Substitutions in a minibinder against an ascorbate-specific EIIA protein

The target is the ascorbate-specific PTS system EIIA component from Anaerococcus.

Target sequence: MISEIIEKGLFDFYDKIDTWQDAIIKSCNKLVEKDIVDDSYAKQVIETVEKYGPYIVLIPGVAMPHCQECADGVKDTAVAFMKVENPVVFDENDRDKDAKIFFTIASENNEKHLENIAQLSDILCDEEIVEAFNQAKNVDDLIKISKKYNI

Starting minibinder: GKNTKAMLLILERLKDGYEGELNDKEEEVKASSNEDRKENFKKAKEKLKQYKEAKAAYDGKGEGERTEAEAQEIKELAKQFLTYFYLMRQ

In silico complex, binder last:
């Protein structure tokens, strides 16, 4: 997963993003740039979070922007990474919903979508790997993480 | 190493989003003439119910009474729920 993100240039780093809506938009930027999704994808994810709450914050510090259905405007399958140094607030009353790490999933079919969710969930269960992402500041750090953990 | 607490939190967050969408689709599915879609919706609801029961039983135990086997059962039920959810969309 991580080696593919690096190879495809599907990563970004920010110091601060003022709102969680803008964080979702920015987390999709590389997917839009590479023509993996159109610009409606981020809007669909935002609408889902507004409706159902911040369910995309899977563990404290880590969000997984995704469409629960295969959305119109998905043209390929990929995962993108975004790191934000200042935590993005999803819920003013719950610091466990702050996120610095964003893994954005676009999938062209249901099978690939479930595979990506399962693979990412397994990675995020490892506290050592999550802490390595928390410390990552650039692509060189991602390369080290990918090699060390074989991901 | 992998963290059972983190795994169960991830599963619960995934479940929350998918449950909301499943409930919103109930009337559409009932009106559908697609029998496979109806059957997969029924199976998704059954797995969601089983997940909730297993999770509630697990959460209701003291930490020393909780087992890895129970956590793996909860994970399997969540996977089955998501599988039927996506089959129901087709």
């Amino acid at each position: 997963m991580i080696s593919e993100i690096i190879e495809k240039g599907l990563f970004d780093f920010y110091d601060k993003i003022d709102t969680w809506q803008d964080a979702i938009i920015k987390s999709c930027n590389k997917l839009v740039e590479k023509d993996i999704v159109d610009d409606s994808y981020a809007k669909q994810v935002i609408e889902t979070v507004e409706k159902y709450g911040p369910y995309i914050v899977l563990i404290p510090g880590v969000a997984m922007p995704h469409c629960q259905e295969c959305a119109d405007g998905v043209k390929d399958t990929a995962v993108a990474f975004m790191k934000v140094e200042n935590p993005v607030v999803f819920d003013e009353n719950d610091r466990d919903k702050d996120a610095k790490i964003f893994f954005t999933i676009a999938s062209e079919n249901n099978e690939k979508h479930l595979e990506n969710i399962a693979q990412l969930s397994d990675i995020l269960c490892d506290e050592e790997i999550v802490e390595a992402f928390n410390q990552a500041k650039n692509v060189d750090d991602l390369i080290k993480i990918s090699k060390k953990y074989n991901i | 190493g992998k963290n059972t607490k983190a795994m169960l939190l991830i599963l619960e967050r995934l479940k929350d989003g998918y449950e909301g969408e499943l409930n919103d689709k109930e009337e559409e599915v009932k009106a559908s003439s697609n029998e496979d879609r109806k059957e997969n919706f029924k199976k998704a609801k059954e797995k969601l119910k089983q997940y909730k029961e297993a999770k509630a039983a697990y959460d209701g135990k003291g930490e020393g009474e909780r087992t890895e086997a129970e956590a793996q059962e909860i994970k399997e039920l969540a996977k089955q729920f998501l599988t039927y959810f996506y089959l129901m969309r087709q």

Every structure and every change in binding described here is a computed prediction, and none has been measured.

Problem: What does p.Gln90Leu do at the binder's C-terminus?

Solution: It is predicted to leave the stability of the complex about the same. Gln90 only grazes target Asn110, and leucine finds no lasting partner, so this position seems to contribute little. Binder Leu14 also loses contact with target Ile117. The starting sequence remains the working design.

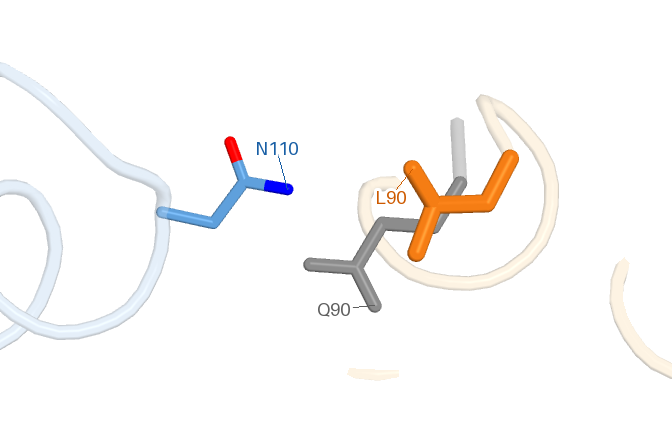
The p.Gln90Leu substitution beside target Asn110, with the old side chain in gray, the new one in orange and the target in blue. Only one of the repeated predictions is pictured each time, with dashes for its possible hydrogen bonds; some don't hold up in repeat predictions, and the text doesn't count them.

Problem: How does p.Leu82Trp + p.Phe85Asn fare in the binder's third helix?

Solution: The pair is predicted to destabilize the complex and is dropped. Trp82 keeps leucine's contact with target Leu114 and reaches target Ile117, which binder Leu14 stops touching. Asn85 gives up phenylalanine's faint contact with target Gln68. The bulky indole may crowd its neighbours, or asparagine may weaken the helix, but this design cannot separate the two.

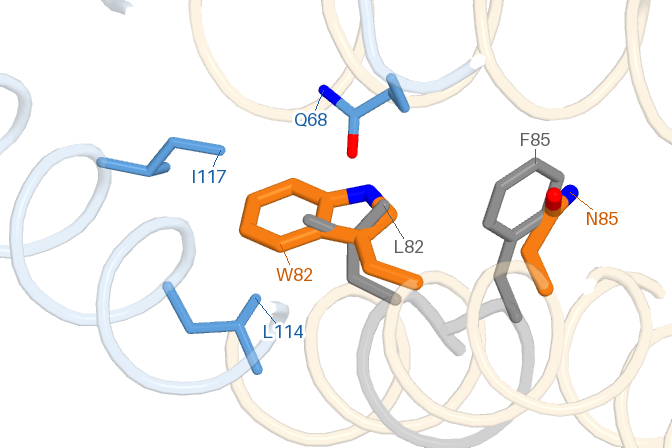
The p.Leu82Trp + p.Phe85Asn pair with target Gln68, Leu114 and Ile117.

Problem: What happens with p.Arg13Ile, in the binder's first helix?

Solution: This is predicted to destabilize the complex greatly, so Arg13 stays. Arginine hydrogen-bonds to the backbone of target Val57 and lies against target Leu58 and Lys97, despite sharing the lysine's positive charge. With isoleucine, the binder cannot be placed reliably. A short, branched hydrocarbon has neither arginine's reach nor its hydrogen-bond donors, which may explain the loss.

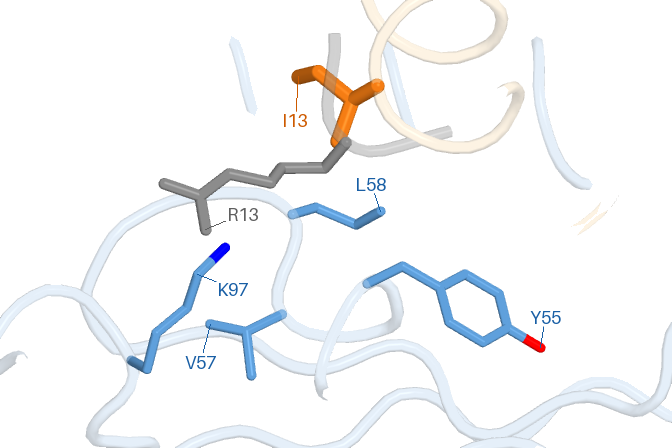
The p.Arg13Ile substitution with target Tyr55, Val57, Leu58 and Lys97.

Problem: And p.Arg13Met, at the same position?

Solution: Methionine too is predicted to destabilize the complex severely, and it is rejected. No trustworthy bound arrangement emerges. Methionine is long and flexible but cannot replace arginine's bond to the target's Val57 backbone, suggesting that length and greasiness alone are insufficient here.

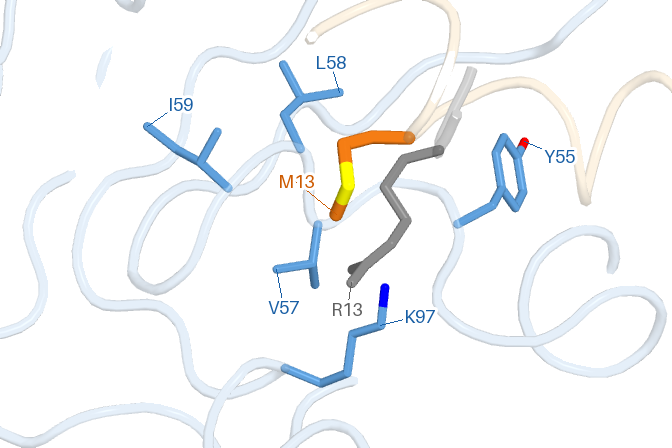
The p.Arg13Met substitution with target Tyr55, Val57, Leu58, Ile59 and Lys97.

Problem: What is the effect of p.Leu9Ser + p.Leu14Pro in the first helix?

Solution: A large destabilization is predicted, and both leucines stay. Binder Leu9 normally rests on target Ile59, and binder Leu14 on target Leu58 and Ile117, while the variant's placement is too uncertain to assign contacts. Serine removes hydrophobic surface and proline tends to break helices, so either could be responsible.

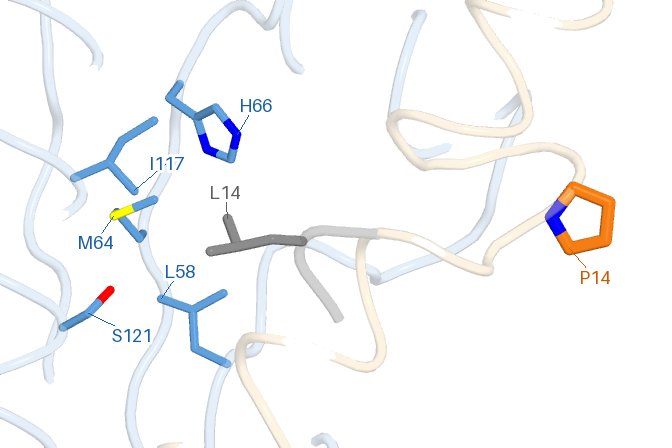
The p.Leu14Pro substitution, laid onto the earlier design's pose, with target Leu58, Met64, His66, Ile117 and Ser121.

Problem: How does the complex respond to p.Arg89Leu, near the end of the third helix?

Solution: The substitution is predicted to stabilize the complex, and it enters the working design. Arginine forms a salt bridge with target Glu69 and a hydrogen bond to the target's Gln68 backbone, whereas leucine simply leans on Glu69. Elsewhere, binder Asp24 and Phe85 gain packing against target Tyr52 and Gln68 respectively, while binder Gly17 loses a backbone hydrogen bond to Gln68. Polar contacts must repay the cost of shedding water, so arginine's may be worth less than they appear.

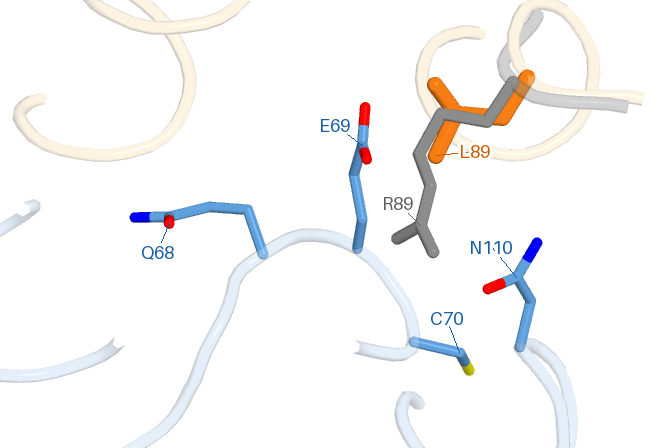
The p.Arg89Leu substitution with target Gln68, Glu69, Cys70 and Asn110.

Problem: What follows from p.Met7Ser + p.Ile10Met in the first helix?

Solution: Together they are predicted to destabilize the complex, and neither is kept. Ser7 still touches target Cys125. Met10 retains isoleucine's contacts with target Leu58, Ser121 and Leu124 but misses Ile59. Binder Leu14 and Leu82 also part from target Ile117 and Leu114 respectively. The hydrophobic surfaces seem to fit less closely, though neither substitution can be blamed alone.

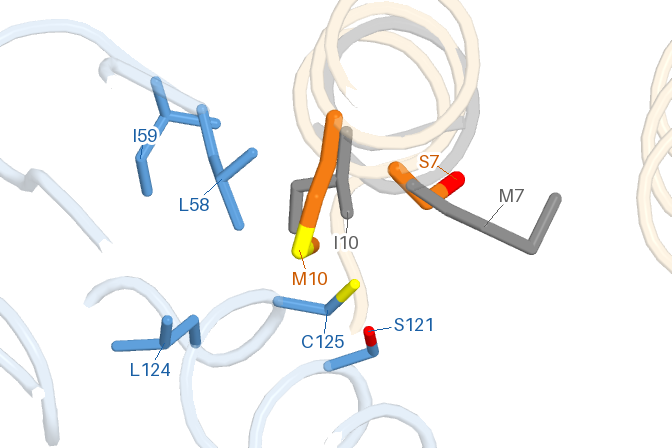
The p.Met7Ser + p.Ile10Met pair with target Leu58, Ile59, Ser121, Leu124 and Cys125.

Problem: What does p.Tyr86Gln do in the third helix?

Solution: Predicted stability hardly moves, and Tyr86 stays. Glutamine preserves the hydrogen bond to the target's Gln68 backbone and the packing on target Asn110 and Leu114, but no longer lies against Gln68 or His113. Its own backbone bonds to Asn110, and binder Tyr18 gains a hydrogen bond to target His113. These additions may offset the missing ring.

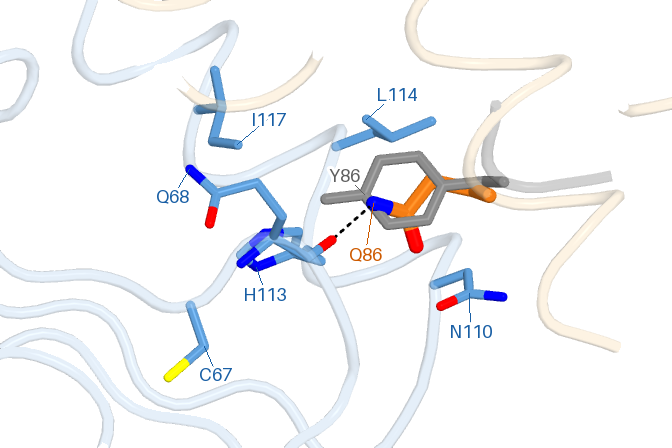
The p.Tyr86Gln substitution with target Gln68, Asn110, His113 and Leu114.

Problem: How does p.Asn3Ser + p.Glu21Ala, in the N-terminal loop and first helix, compare?

Solution: This design is predicted to stabilize the complex, and both substitutions are carried forward. Ser3 keeps the backbone hydrogen bond with target Cys125 and still touches target Glu127, though asparagine's hydrogen bond to it is gone. Ala21 removes a negative charge near target Glu69 and settles against target Gln68. Binder Lys2 gains a salt bridge with target Asp122, and binder Ala6 and Ile10 now meet Cys125. Relief of charge repulsion is a plausible reason, but neither substitution is tested alone.

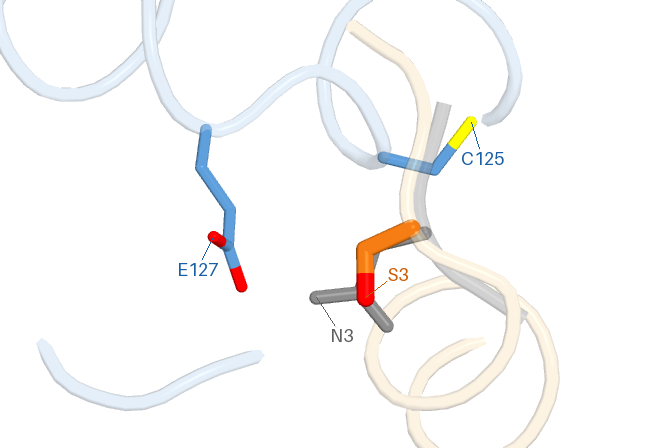
The p.Asn3Ser substitution with target Cys125 and Glu127.

Problem: What comes of p.Tyr18Gln in the first helix?

Solution: It is predicted to destabilize the complex, so tyrosine remains. Both residues lie against target Gln68, and glutamine even adds a hydrogen bond to its backbone, but binder Leu82 loses contact with target Leu114. The new bond apparently cannot make up for a broad, rigid ring.

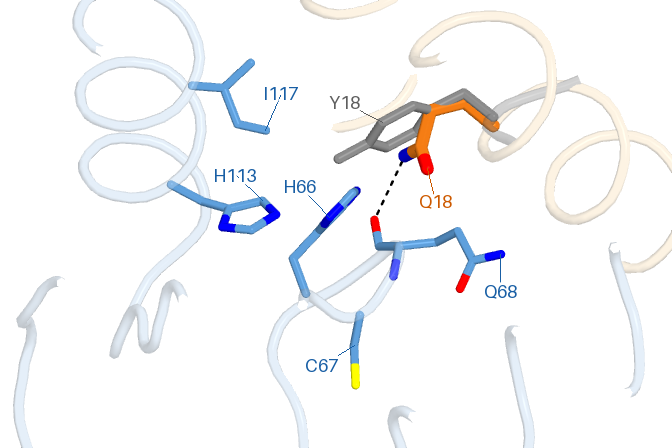
The p.Tyr18Gln substitution with target His66, Cys67, Gln68, His113 and Ile117.

Problem: What about p.Gly1Lys at the binder's N-terminus?

Solution: No appreciable change in stability is predicted, and Gly1 stays. Like glycine, lysine only brushes target Cys125, Asp126 and Glu127. Binder Lys2 gains a hydrogen bond to the target's Asp122 backbone, while binder Ala6 and Ile10 lose Cys125. The chain end may be too mobile to hold a salt bridge with the nearby acids.

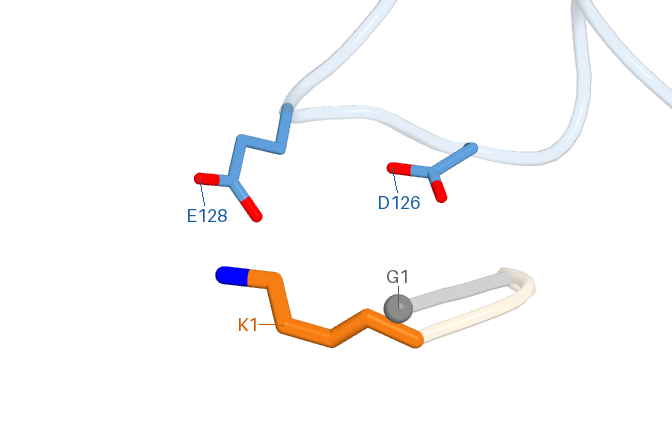
The p.Gly1Lys substitution with target Asp126 and Glu128.

Problem: How does p.Leu89Pro fare in the third helix?

Solution: The complex is predicted to be about as stable as before, and Leu89 is retained. Proline lacks leucine's contact with target Glu69, but binder Lys25 and Phe85 now touch that residue, and binder Tyr18 hydrogen-bonds to target His66. So near the terminus, proline probably has little helix to disrupt. The earlier gain here may therefore owe more to removing arginine than to leucine's own packing.

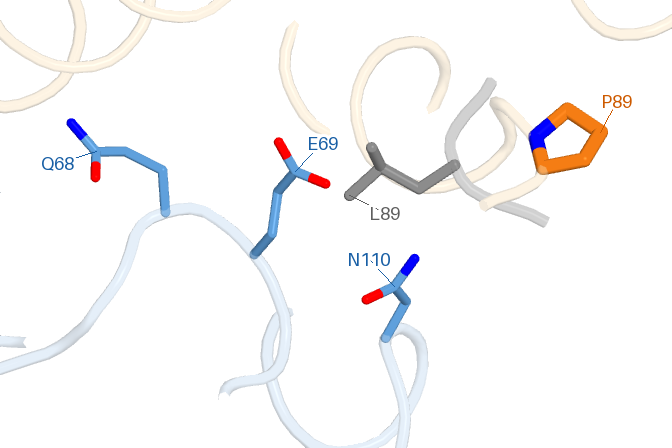
The p.Leu89Pro substitution with target Gln68, Glu69 and Asn110.

Problem: What is the effect of p.Ala6Thr, early in the first helix?

Solution: It is predicted to be roughly neutral and is not adopted. Threonine keeps alanine's contact with target Cys125, reaches target Ile59 and hydrogen-bonds to target Glu127, while binder Arg13 picks up target Tyr55. The contacts do not explain why no benefit follows.

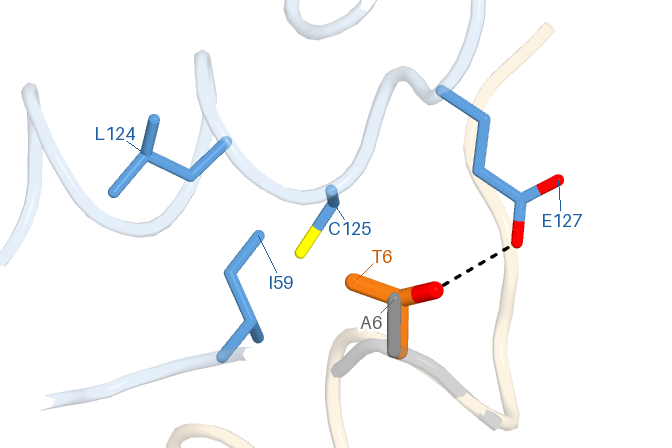
The p.Ala6Thr substitution with target Ile59, Leu124, Cys125 and Glu127.

Problem: What happens with p.Lys79Trp in the third helix?

Solution: Tryptophan is predicted to stabilize the complex and joins the working design. Lysine has no persistent target partner, whereas the indole spreads across Leu114, Ile117, Ala118 and Ser121 on a target helix. Binder Met7 also reaches Ser121, and binder Tyr18 hydrogen-bonds to target His66. Covering this largely nonpolar helix face is the likely source of the gain.

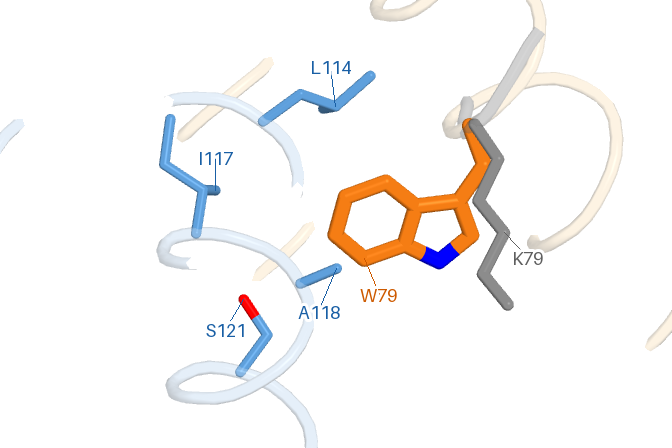
The p.Lys79Trp substitution with target Leu114, Ile117, Ala118 and Ser121.

Problem: How does the complex respond to p.Asp16Glu in the first helix?

Solution: Its predicted stability is essentially unchanged, and Asp16 stays. Neither acid makes lasting contact with the target, so a longer side chain of the same charge presumably matters little.

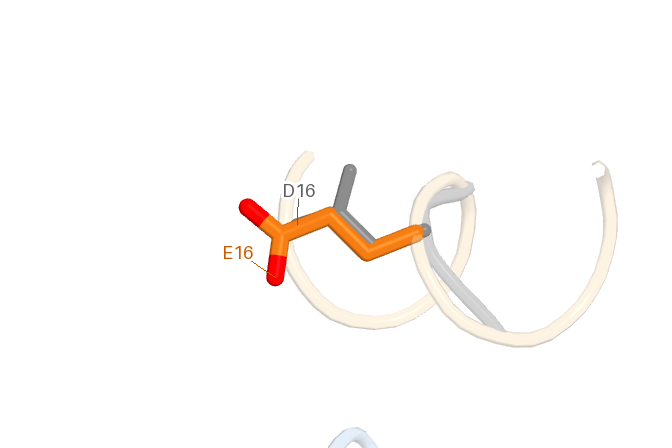
The p.Asp16Glu substitution, with no target residue close enough to draw.

Problem: What does p.Leu14Gln + p.Ala21Leu do along the first helix?

Solution: The pair is predicted to destabilize the complex greatly and is discarded. In the working design, Leu14 sits against target Leu58 and Ile117, and Ala21 against target Gln68. The variant has no dependable docking position. Glutamine may be too polar for its hydrophobic surroundings, or leucine too large for alanine's place. Both designs that replace Leu14 fare badly, but each carries a second substitution.

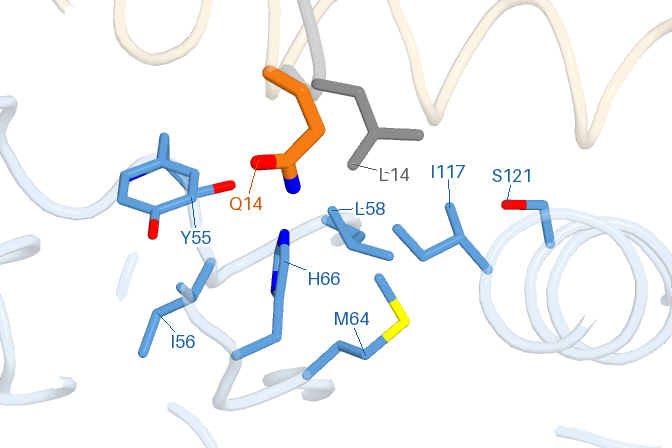
The p.Leu14Gln substitution, laid onto the earlier design's pose, with target residues including Leu58, Met64, His66 and Ile117.

Problem: How does p.Tyr18Gln fare with Trp79 in the binder?

Solution: Once more it is predicted to destabilize the complex, and Tyr18 is kept. Glutamine still touches target Gln68 but lacks tyrosine's hydrogen bond to target His66. Binder Trp79 and Phe85 lose target Leu114 and Gln68 respectively, although binder Tyr86 gains hydrogen bonds to target Asn110 and His113. A contact with Leu114 disappears in both Gln18 designs, suggesting that the ring supports the third helix's packing.

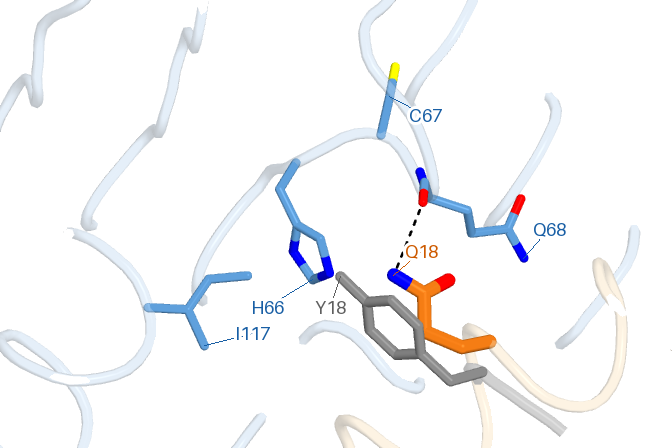
The p.Tyr18Gln substitution with target His66, Cys67, Gln68 and Ile117.

Problem: What follows from p.Arg13Tyr + p.Asp24Leu in the first helix?

Solution: This design is predicted to destabilize the complex strongly and is set aside. Tyr13 lies against target Leu58, Ile59 and Pro60 but lacks arginine's bond to the target's Val57 backbone. Leu24 still touches target Tyr52, yet forfeits aspartate's hydrogen bond to it and the salt bridge with target Lys51. Losing Arg13 could be enough, given the single substitutions there, so the share due to position 24 is unknown.

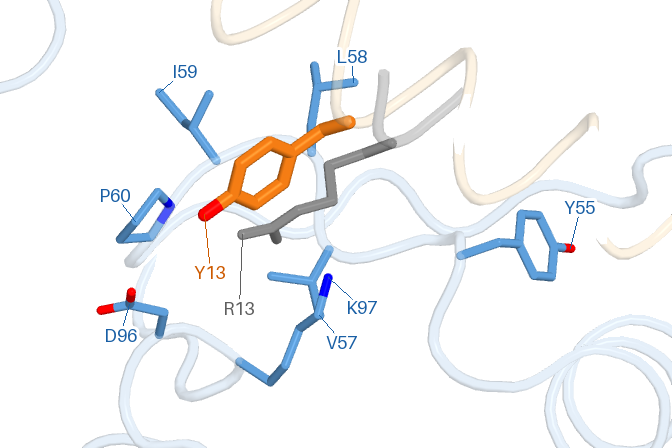
The p.Arg13Tyr substitution with target residues including Val57, Leu58, Ile59, Pro60 and Lys97.

The best design overall carries p.Asn3Ser + p.Glu21Ala + p.Lys79Trp + p.Arg89Leu, a combination predicted to stabilize the complex greatly relative to the start.

Final sequence: GKSTKAMLLILERLKDGYEGALNDKEEEVKASSNEDRKENFKKAKEKLKQYKEAKAAYDGKGEGERTEAEAQEIKELAWQFLTYFYLMLQ

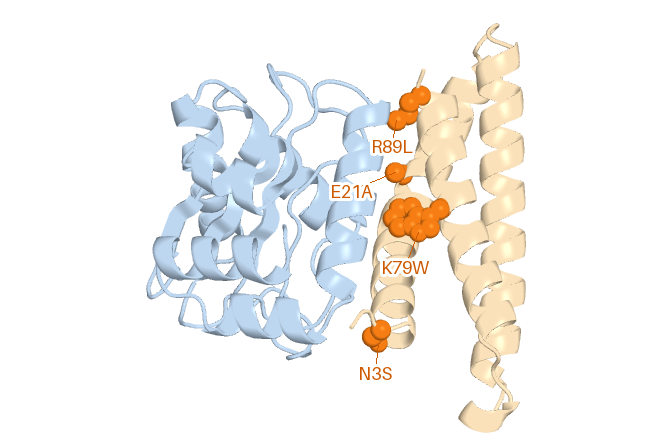
The whole final complex, with the target in pale blue, the binder in pale orange and the side chains that differ from the start as orange spheres.

Against this target, the predictions favor a first helix with arginine at position 13, bonded to the target's Val57 backbone, and tyrosine at 18, beside target His66 and Gln68. They also appear to favor hydrophobic residues at binder positions 7, 9, 10 and 14, covering target Leu58, Ile59, Ile117, Leu124 and Cys125, although that evidence comes from paired substitutions. On the third helix, they favor a large aromatic at 79, over the target helix from Leu114 to Ser121, and an uncharged residue over arginine at 89. Binder position 86 accepts tyrosine or glutamine, both of which bond to the target's Gln68 backbone.

Around these contacts, the best modelled design respects the target's charges: binder Lys2, Asp24 and Lys25 pair with target Asp122, Lys51 and Glu69 respectively, and a small, neutral Ala21 replaces an acid near Glu69. The predictions argue against replacing Arg13, exchanging Tyr18 for glutamine, or putting polar residues or proline into the first helix's hydrophobic face. The substitutions tried at binder positions 1, 6, 16 and 90 make little predicted difference, and an extra hydrogen bond is by itself a poor guide to which design is favored.